Target, a DUF167 domain protein from Hypocreales: MASGCAVRFVVGSKLSPRIGALVLRLRVKPGTSNDREGVSSVLDDCVELCVAAQARDGEANRAVVRLLSDVVGLPKSRFRLTHGAKSRDKTVMLGGVTAEEAPALASSILGLLQRASG

Starting binder, a 121-residue nanobody: EVQLVESGGGLVQPGGSLRLSCAASGFTFEDYHMGWFRQAPGQEREFVAAISAVGGRTDYSDSAEGRFTISRDNAKNTVYLQMNSLKPEDTGVYFCARRLGFFRDSSVSVWGQGTQVTVSS

Folding the sequences together gives this model.
């Protein structure tokens, strides 16, 4: 399964080491046609996405979160862009994930992304 | 071969109930978001309900909310639609759908053949 860094668990703090987030590493191509929006591929170290929104006024970033929420099937509020707001290389965190559930959830997320890719 | 086979449709009086079933085969059912759509004669196929592969999340069209319940049984590879308080406007062919995403307008990768629901006195 995904042994690289495309999806990885990080702890939230030393005070609550059992609670953290899944970190998704993304490479985003903005400005595509609506027909082309989606997951284009799942690589060892990132997930490649296409969005129709241009990189202006945060539209591409909102489109990325919407696309992830759609494909994974979890609410948009669970996803937060943490790095790469003005870059094609972005990091999105899925918060509120326990260390115990993280391996299974990461595997499910990668599988959903892989099945939607193309 | 990937298949979705709907059953449970029929003729029912207004105010009645029906439970639709969709038996899935040929793929790992628990890995996919699933949904129900319907189509009345002369109209386009419209979204009814969706259920996520992750976390049990559901969504409904405005007309279905409060009256219909989507559920799934991963052990039986089956998705259900419980329809209560049926109205003549619910008449149509109901299709089970395997979905690539959760949102109402997300792509459907496999359609079932459909089951007829007729609500009439």
């Amino acid at each position: 399964m995904a042994s690289g860094c495309a999806v990885r668990f990080v702890v939230g703090s030393k005070l609550s080491p059992r609670i953290g987030a899944l970190v998704l590493r993304l490479r985003v191509k903005p400005g595509t046609s609506n027909d082309r929006e989606g997951v284009s591929s799942v690589l060892d170290d990132c997930v490649e996405l296409c969005v129709a929104a241009q990189a202006r006024d945060g539209e591409a970033n909102r489109a990325v979160v919407r696309l992830l929420s759609d494909v994974v099937g979890l609410p948009k509020s669970r996803f937060r862009l943490t790095h790469g707001a003005k870059s094609r290389d972005k990091t999105v965190m899925l918060g509120g994930v326990t260390a115990e559930e993280a391996p299974a959830l990461a595997s499910s997320i990668l599988g959903l992304l892989q099945r939607a890719s193309g | 071969e990937v298949q979705l086979v709907e059953s449970g449709g029929g003729l029912v009086q207004p105010g009645g109930s029906l439970r639709l079933s969709c038996a899935a085969s040929g793929f790992t059912f628990e890995d996919y978001h699933m949904g129900w759509f319907r189509q009345a004669p002369g109209q386009e196929r419209e979204f009814v309900a969706a259920i996520s592969a992750v976390g049990g999340r559901t969504d409904y069209s405005d007309s279905a909310e409060g009256r219909f319940t989507i559920s799934r049984d991963n052990a039986k590879n089956t998705v259900y639609l419980q329809m209560n308080s049926l109205k003549p406007e619910d008449t149509g062919v109901y299709f089970c759908a395997r979905r690539l995403g959760f949102f109402r307008d997300s792509s459907v990768s496999v359609w079932g053949q459909g089951t007829q629901v007729t609500v009439s006195s």

The site comprised two helical stretches of the target, Arg66 to Val72 and Ser108 to Ala116, and the loop residues Gly73, Leu74 and Pro75. Numbering is sequential along each chain and follows no antibody scheme. All structures and binding effects were computed rather than measured, and may be mistaken.

In the starting nanobody, Asp31 and Tyr32 of CDR1 lay against target Arg115, while His33 reached target Val71 and Leu112. Ser52, Val54 and Arg57 of CDR2 met the target loop. Phe102, Phe103 and Ser106 of CDR3 converged on target Asp70. Each trial was made on, and compared with, the best design so far, called the template.

In trial 1, predicted engagement of the target by the Tyr32→Trp + His33→Arg variant waned sharply. Tyr32 had rested on target Arg115, and His33 had hydrogen-bonded to the backbone of target Val71 while contacting Leu112. The variant could not be placed reliably. Two larger side chains may have crowded CDR1, but neither was tested alone.

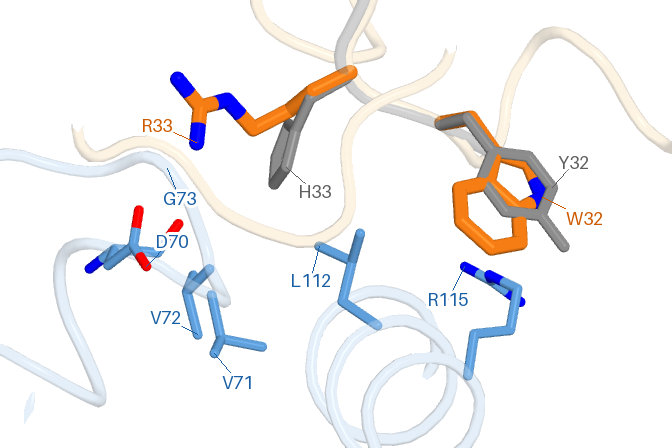
Tyr32→Trp + His33→Arg overlaid on the template pose, with old side chains gray, new ones orange and target residues, including Val71, Leu112 and Arg115, blue. Throughout, dashed lines are the polar contacts of just the one model drawn; the text goes by what most predictions agree on, which may be fewer bonds.

Relative to the template, Ser106→Trp in trial 2 made the modelled interaction much weaker. The small CDR3 serine had formed a hydrogen bond with target Asp70, and no dependable binding mode emerged with tryptophan. A bulky indole probably could not fit where the hydroxyl had approached the carboxylate.

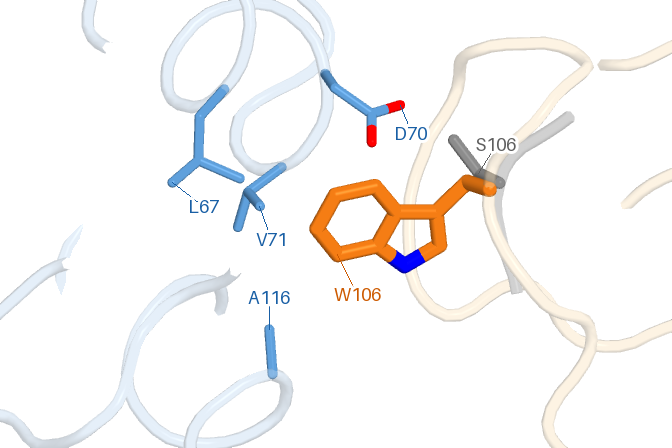
Ser106→Trp overlaid on the template pose, with target Leu67, Asp70, Val71 and Ala116.

With Phe103→Gly introduced in trial 3, the nanobody was predicted to be a looser partner. Glycine kept the backbone hydrogen bond to target Asp70 but gave up the ring's contacts with Arg66, Ser69 and Asp70. This suggested that covering the helix surface mattered, although added CDR3 flexibility may also have contributed.

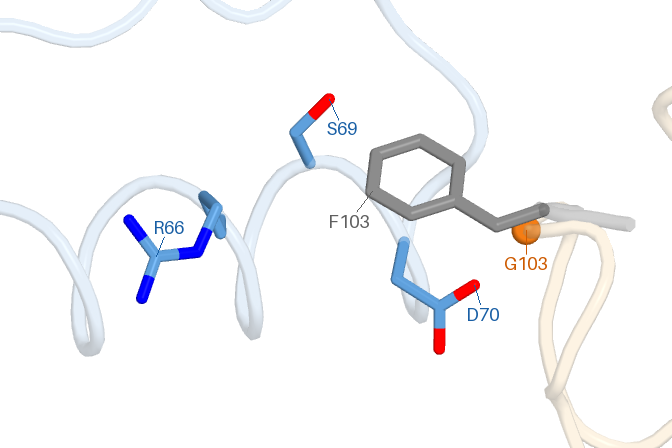
Phe103→Gly beside target Arg66, Ser69 and Asp70.

For Ser107→Arg, in trial 4, the predicted outcome was a gain of affinity. This CDR3 serine had made no persistent contact, whereas arginine hydrogen-bonded to the backbone of target Ala116. Its length presumably brought a donor within reach of a carbonyl too distant for serine. The variant became the template.

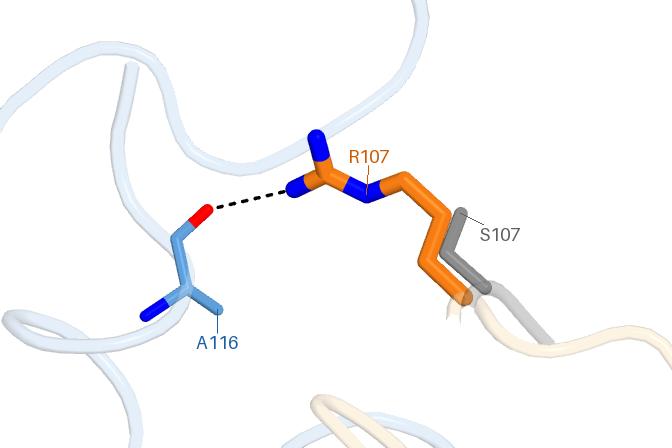
Ser107→Arg with target Ala116.

In trial 5, modelled engagement by the Asp31→Asn + Arg107→Ser variant fell steeply. In the template, Asp31 had touched target Arg115 and bonded to it through the backbone, and Arg107 had reached target Ala116. The variant had no trustworthy pose. Undoing the preceding gain plausibly contributed, but the effect of neutralizing position 31 could not be separated from it.

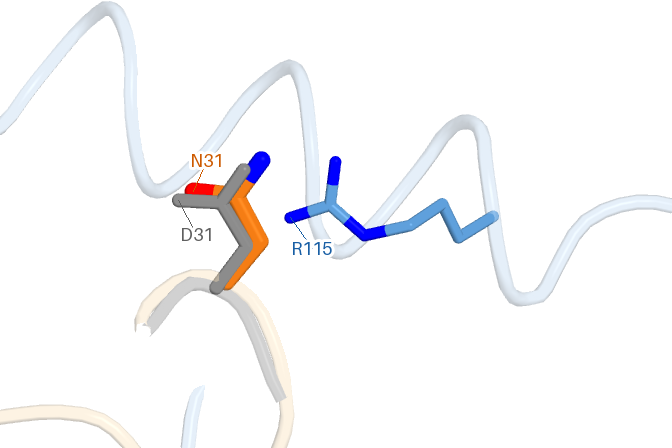
Asp31→Asn overlaid on the template pose, with target Arg115.

Leu100→Gln, in trial 6, made the computed interaction far weaker than the template's. Both residues at this CDR3 position only grazed target Val71, Arg115 and Ala116, so the contacts did not explain the loss. Leucine may have supported the loop's shape in a way that a polar amide could not.

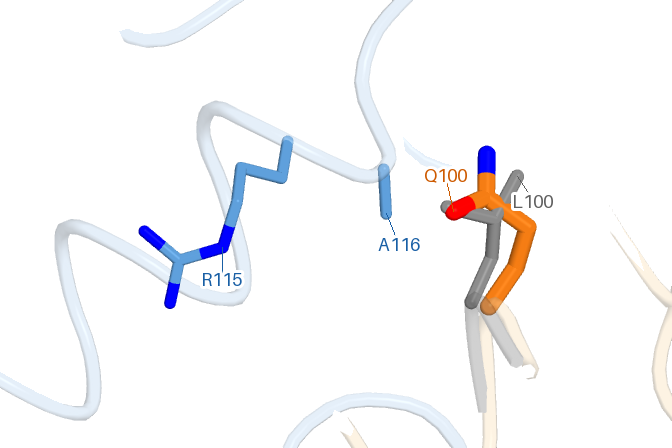
Leu100→Gln near target Arg115 and Ala116.

Carrying Ser52→Gly + Phe102→Tyr in trial 7, the nanobody was expected to be a much looser partner. Position 52 lost its hydrogen bond to the backbone of target Gly73. Tyrosine preserved the backbone bonds to target Asp70 and the contact with Gly73, and binder Arg57 gained contact with target Leu74. Either a more flexible CDR2 or the added phenolic hydroxyl could have been responsible.

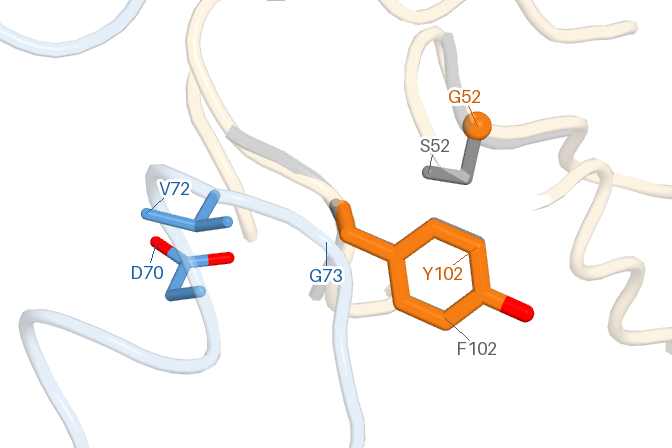
Ser52→Gly + Phe102→Tyr with target Asp70, Val72 and Gly73.

For Asp31→Gly + Ser52→Ala, in trial 8, the prediction was higher affinity. Gly31 retained the backbone hydrogen bond to target Arg115 without the side-chain contact, and Ala52 merely brushed target Gly73, to which serine had been bonded. These reduced contacts did not account for the gain, and neither replacement could be credited alone. Both joined Arg107 in the new template.

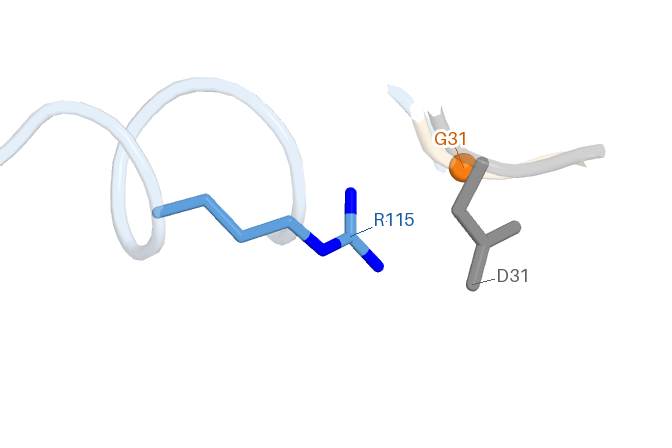
Asp31→Gly beside target Arg115.

In trial 9, predicted engagement by the Gly31→Tyr + Ser106→Arg variant dropped markedly. Tyr31 lay against target Gly111 and Arg115 but lacked the backbone bond to Arg115. Arg106 exchanged serine's hydrogen bond for a salt bridge and close contact with target Asp70. Binder Ala52 settled against target Gly73, and binder Ala53 took over from His33 at target Leu112. The larger residues may have shifted the binder, at a cost that the new contacts did not repay.

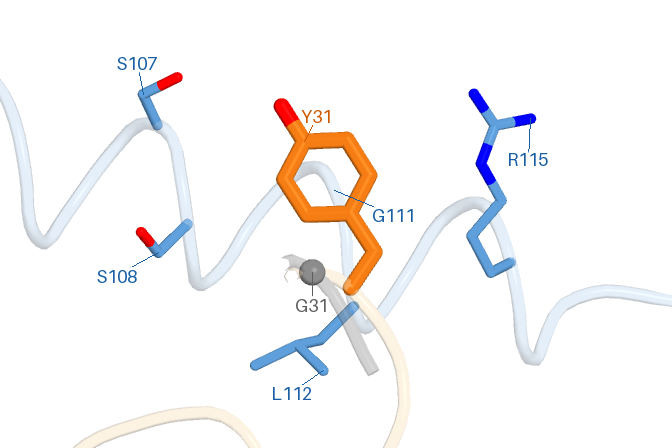
Gly31→Tyr with target Ser108, Gly111, Leu112 and Arg115.

Compared with the template, Phe102→Arg + Phe103→Asn in trial 10 greatly weakened the modelled interaction. Both positions kept their backbone bonds to target Asp70, and Arg102 still met Gly73. However, Asn103 no longer covered target Arg66 and Ser69, and binder Val54 parted from target Leu74. The backbone bonds were apparently insufficient once both aromatic rings had given way to polar groups.

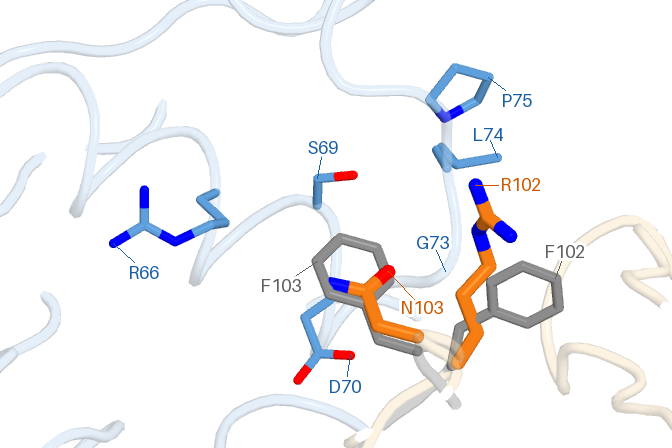
Phe102→Arg + Phe103→Asn with target Arg66, Ser69, Asp70, Gly73 and Leu74.

With Gly31→Leu built in for trial 11, the nanobody became a looser predicted partner. Leucine kept the backbone bond to target Arg115 and added side-chain contact with it, so no lost contact explained the result. A hydrophobic group may have been poorly suited to this charged neighbor, or glycine may have allowed a more favorable CDR1 conformation.

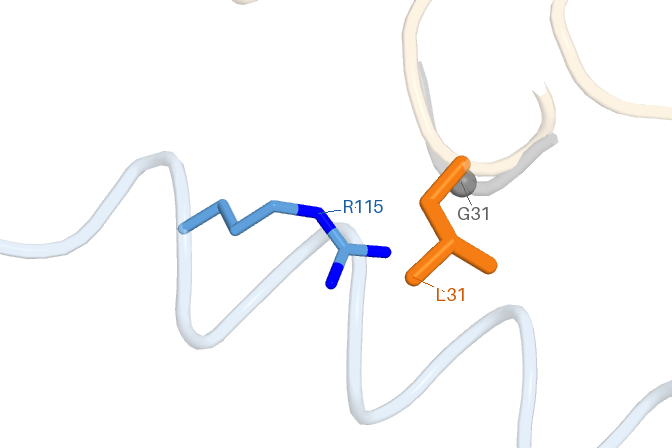
Gly31→Leu beside target Arg115.

For Phe103→Gly + Asp105→Leu, in trial 12, the computed outcome was a loss of affinity. Position 103 again retained only its backbone bond to target Asp70. Asp105 of CDR3 had formed a salt bridge with target Arg66, whereas the uncharged leucine found no lasting contact. Because Phe103→Gly alone had been unfavorable on an earlier template, the value of the salt bridge remained uncertain.

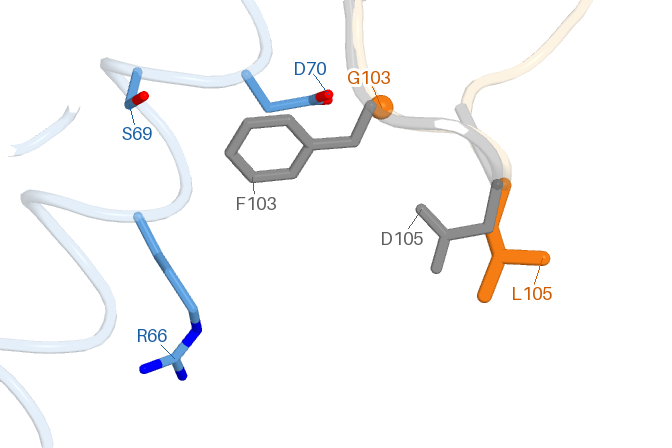
Phe103→Gly + Asp105→Leu with target Arg66, Ser69 and Asp70.

In trial 13, engagement by the Gly101→Tyr variant was predicted to wane severely. Glycine had only skimmed target Asp70 and Val71, while tyrosine pressed against both and against Leu67 and Ala116. Binder His33, Ala52 and Ala53 also gained contacts. However, binder Phe103 and Asp105 lost their hold on target Arg66, and Ser106 lost its bond to target Asp70. The ring seemed to have wedged the following part of CDR3 away from the helix.

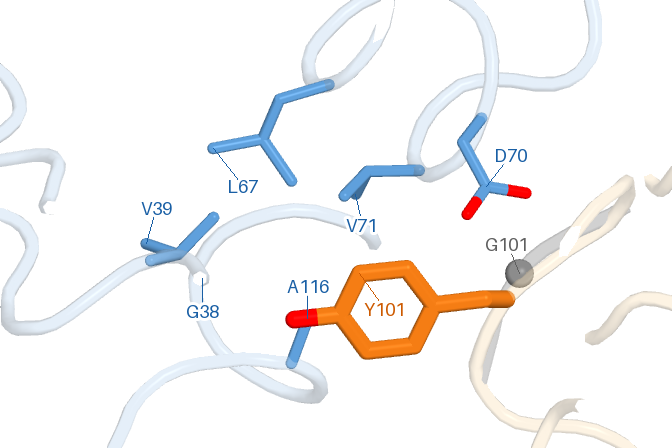
Gly101→Tyr with target Leu67, Asp70, Val71 and Ala116.

Relative to the template, Tyr32→Val in trial 14 made the predicted interaction weaker. Valine still touched target Arg115, and binder Ala53 gained contact with target Leu112. An aromatic ring offers arginine a broad face and a possible cation–π interaction, for which a short aliphatic side chain was probably a poor substitute.

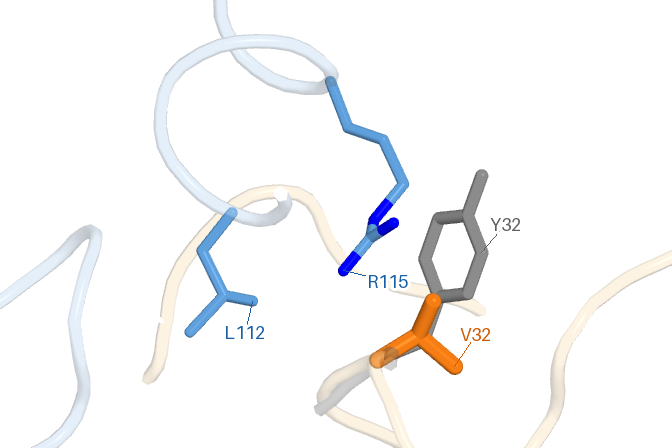
Tyr32→Val with target Leu112 and Arg115.

Given Tyr32→Leu + Phe102→Arg in trial 15, the nanobody was modelled as a far looser partner. The template's rings had rested on target Arg115 and Gly73, respectively, and the variant could not be positioned with confidence. Removing aromatic residues from both CDR1 and CDR3 may have undermined two supports at once, although their shares were unresolved.

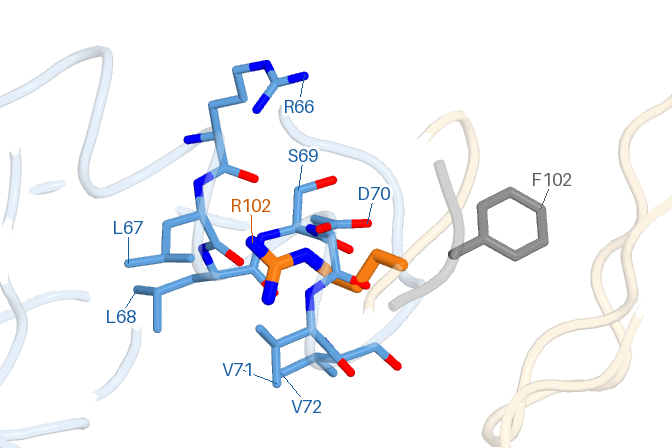
Phe102→Arg overlaid on the template pose, with target residues Arg66 to Val72.

For Phe102→Leu, in trial 16, the expected outcome was lower affinity. Leucine maintained the backbone bonds to target Asp70 and the contact with Gly73, but binder Val54 lost touch with target Leu74, as in trial 10. Hydrophobicity alone appeared insufficient, and a flat ring may have fitted better over the backbone exposed at target Gly73.

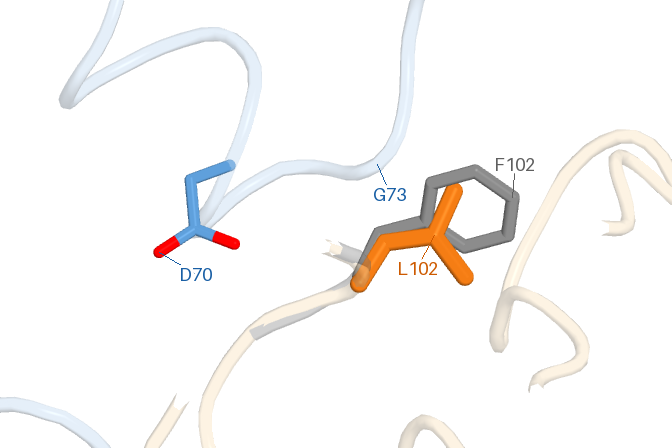
Phe102→Leu with target Asp70 and Gly73.

The best design overall was that of trial 8, carrying Asp31→Gly + Ser52→Ala + Ser107→Arg. It was predicted to bind far better than the starting nanobody, and its interface was modelled with confidence.

Final sequence: EVQLVESGGGLVQPGGSLRLSCAASGFTFEGYHMGWFRQAPGQEREFVAAIAAVGGRTDYSDSAEGRFTISRDNAKNTVYLQMNSLKPEDTGVYFCARRLGFFRDSRVSVWGQGTQVTVSS

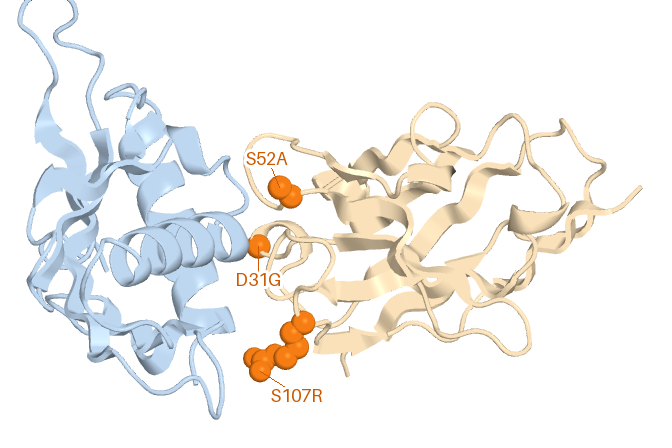
The final complex, with the target pale blue, the binder pale orange and the side chains that differ from the start as orange spheres.

Taken together, the predictions favored a binder centered on target Asp70, held by the backbone of CDR3 positions 102 and 103 and by a small hydrogen-bonding serine at 106. Phenylalanine was preferred at both 102 and 103, covering target Gly73 and the helix from Arg66 to Asp70. Binder Asp105 paired with target Arg66, though its contribution was not isolated. Leucine at 100 and glycine at 101 were favored despite scant contact. Arginine outperformed serine at 107, although its bond to target Ala116 was not among the final model's contacts.

Near target Arg115, the predictions favored an aromatic tyrosine at binder position 32 and a backbone hydrogen bond from 31, where glycine did better than leucine. Binder His33 linked target Val71 and Leu112, Val54 and Arg57 held the target loop at Leu74 and Pro75, and alanine sufficed at 52 in combination with Gly31. The changes to avoid, on these predictions, were added bulk at 31, 101 or 106, a polar amide at 100, and loss of the rings at 32, 102 or 103. Additional contacts did not by themselves signal higher predicted affinity, particularly when they displaced existing hydrogen bonds.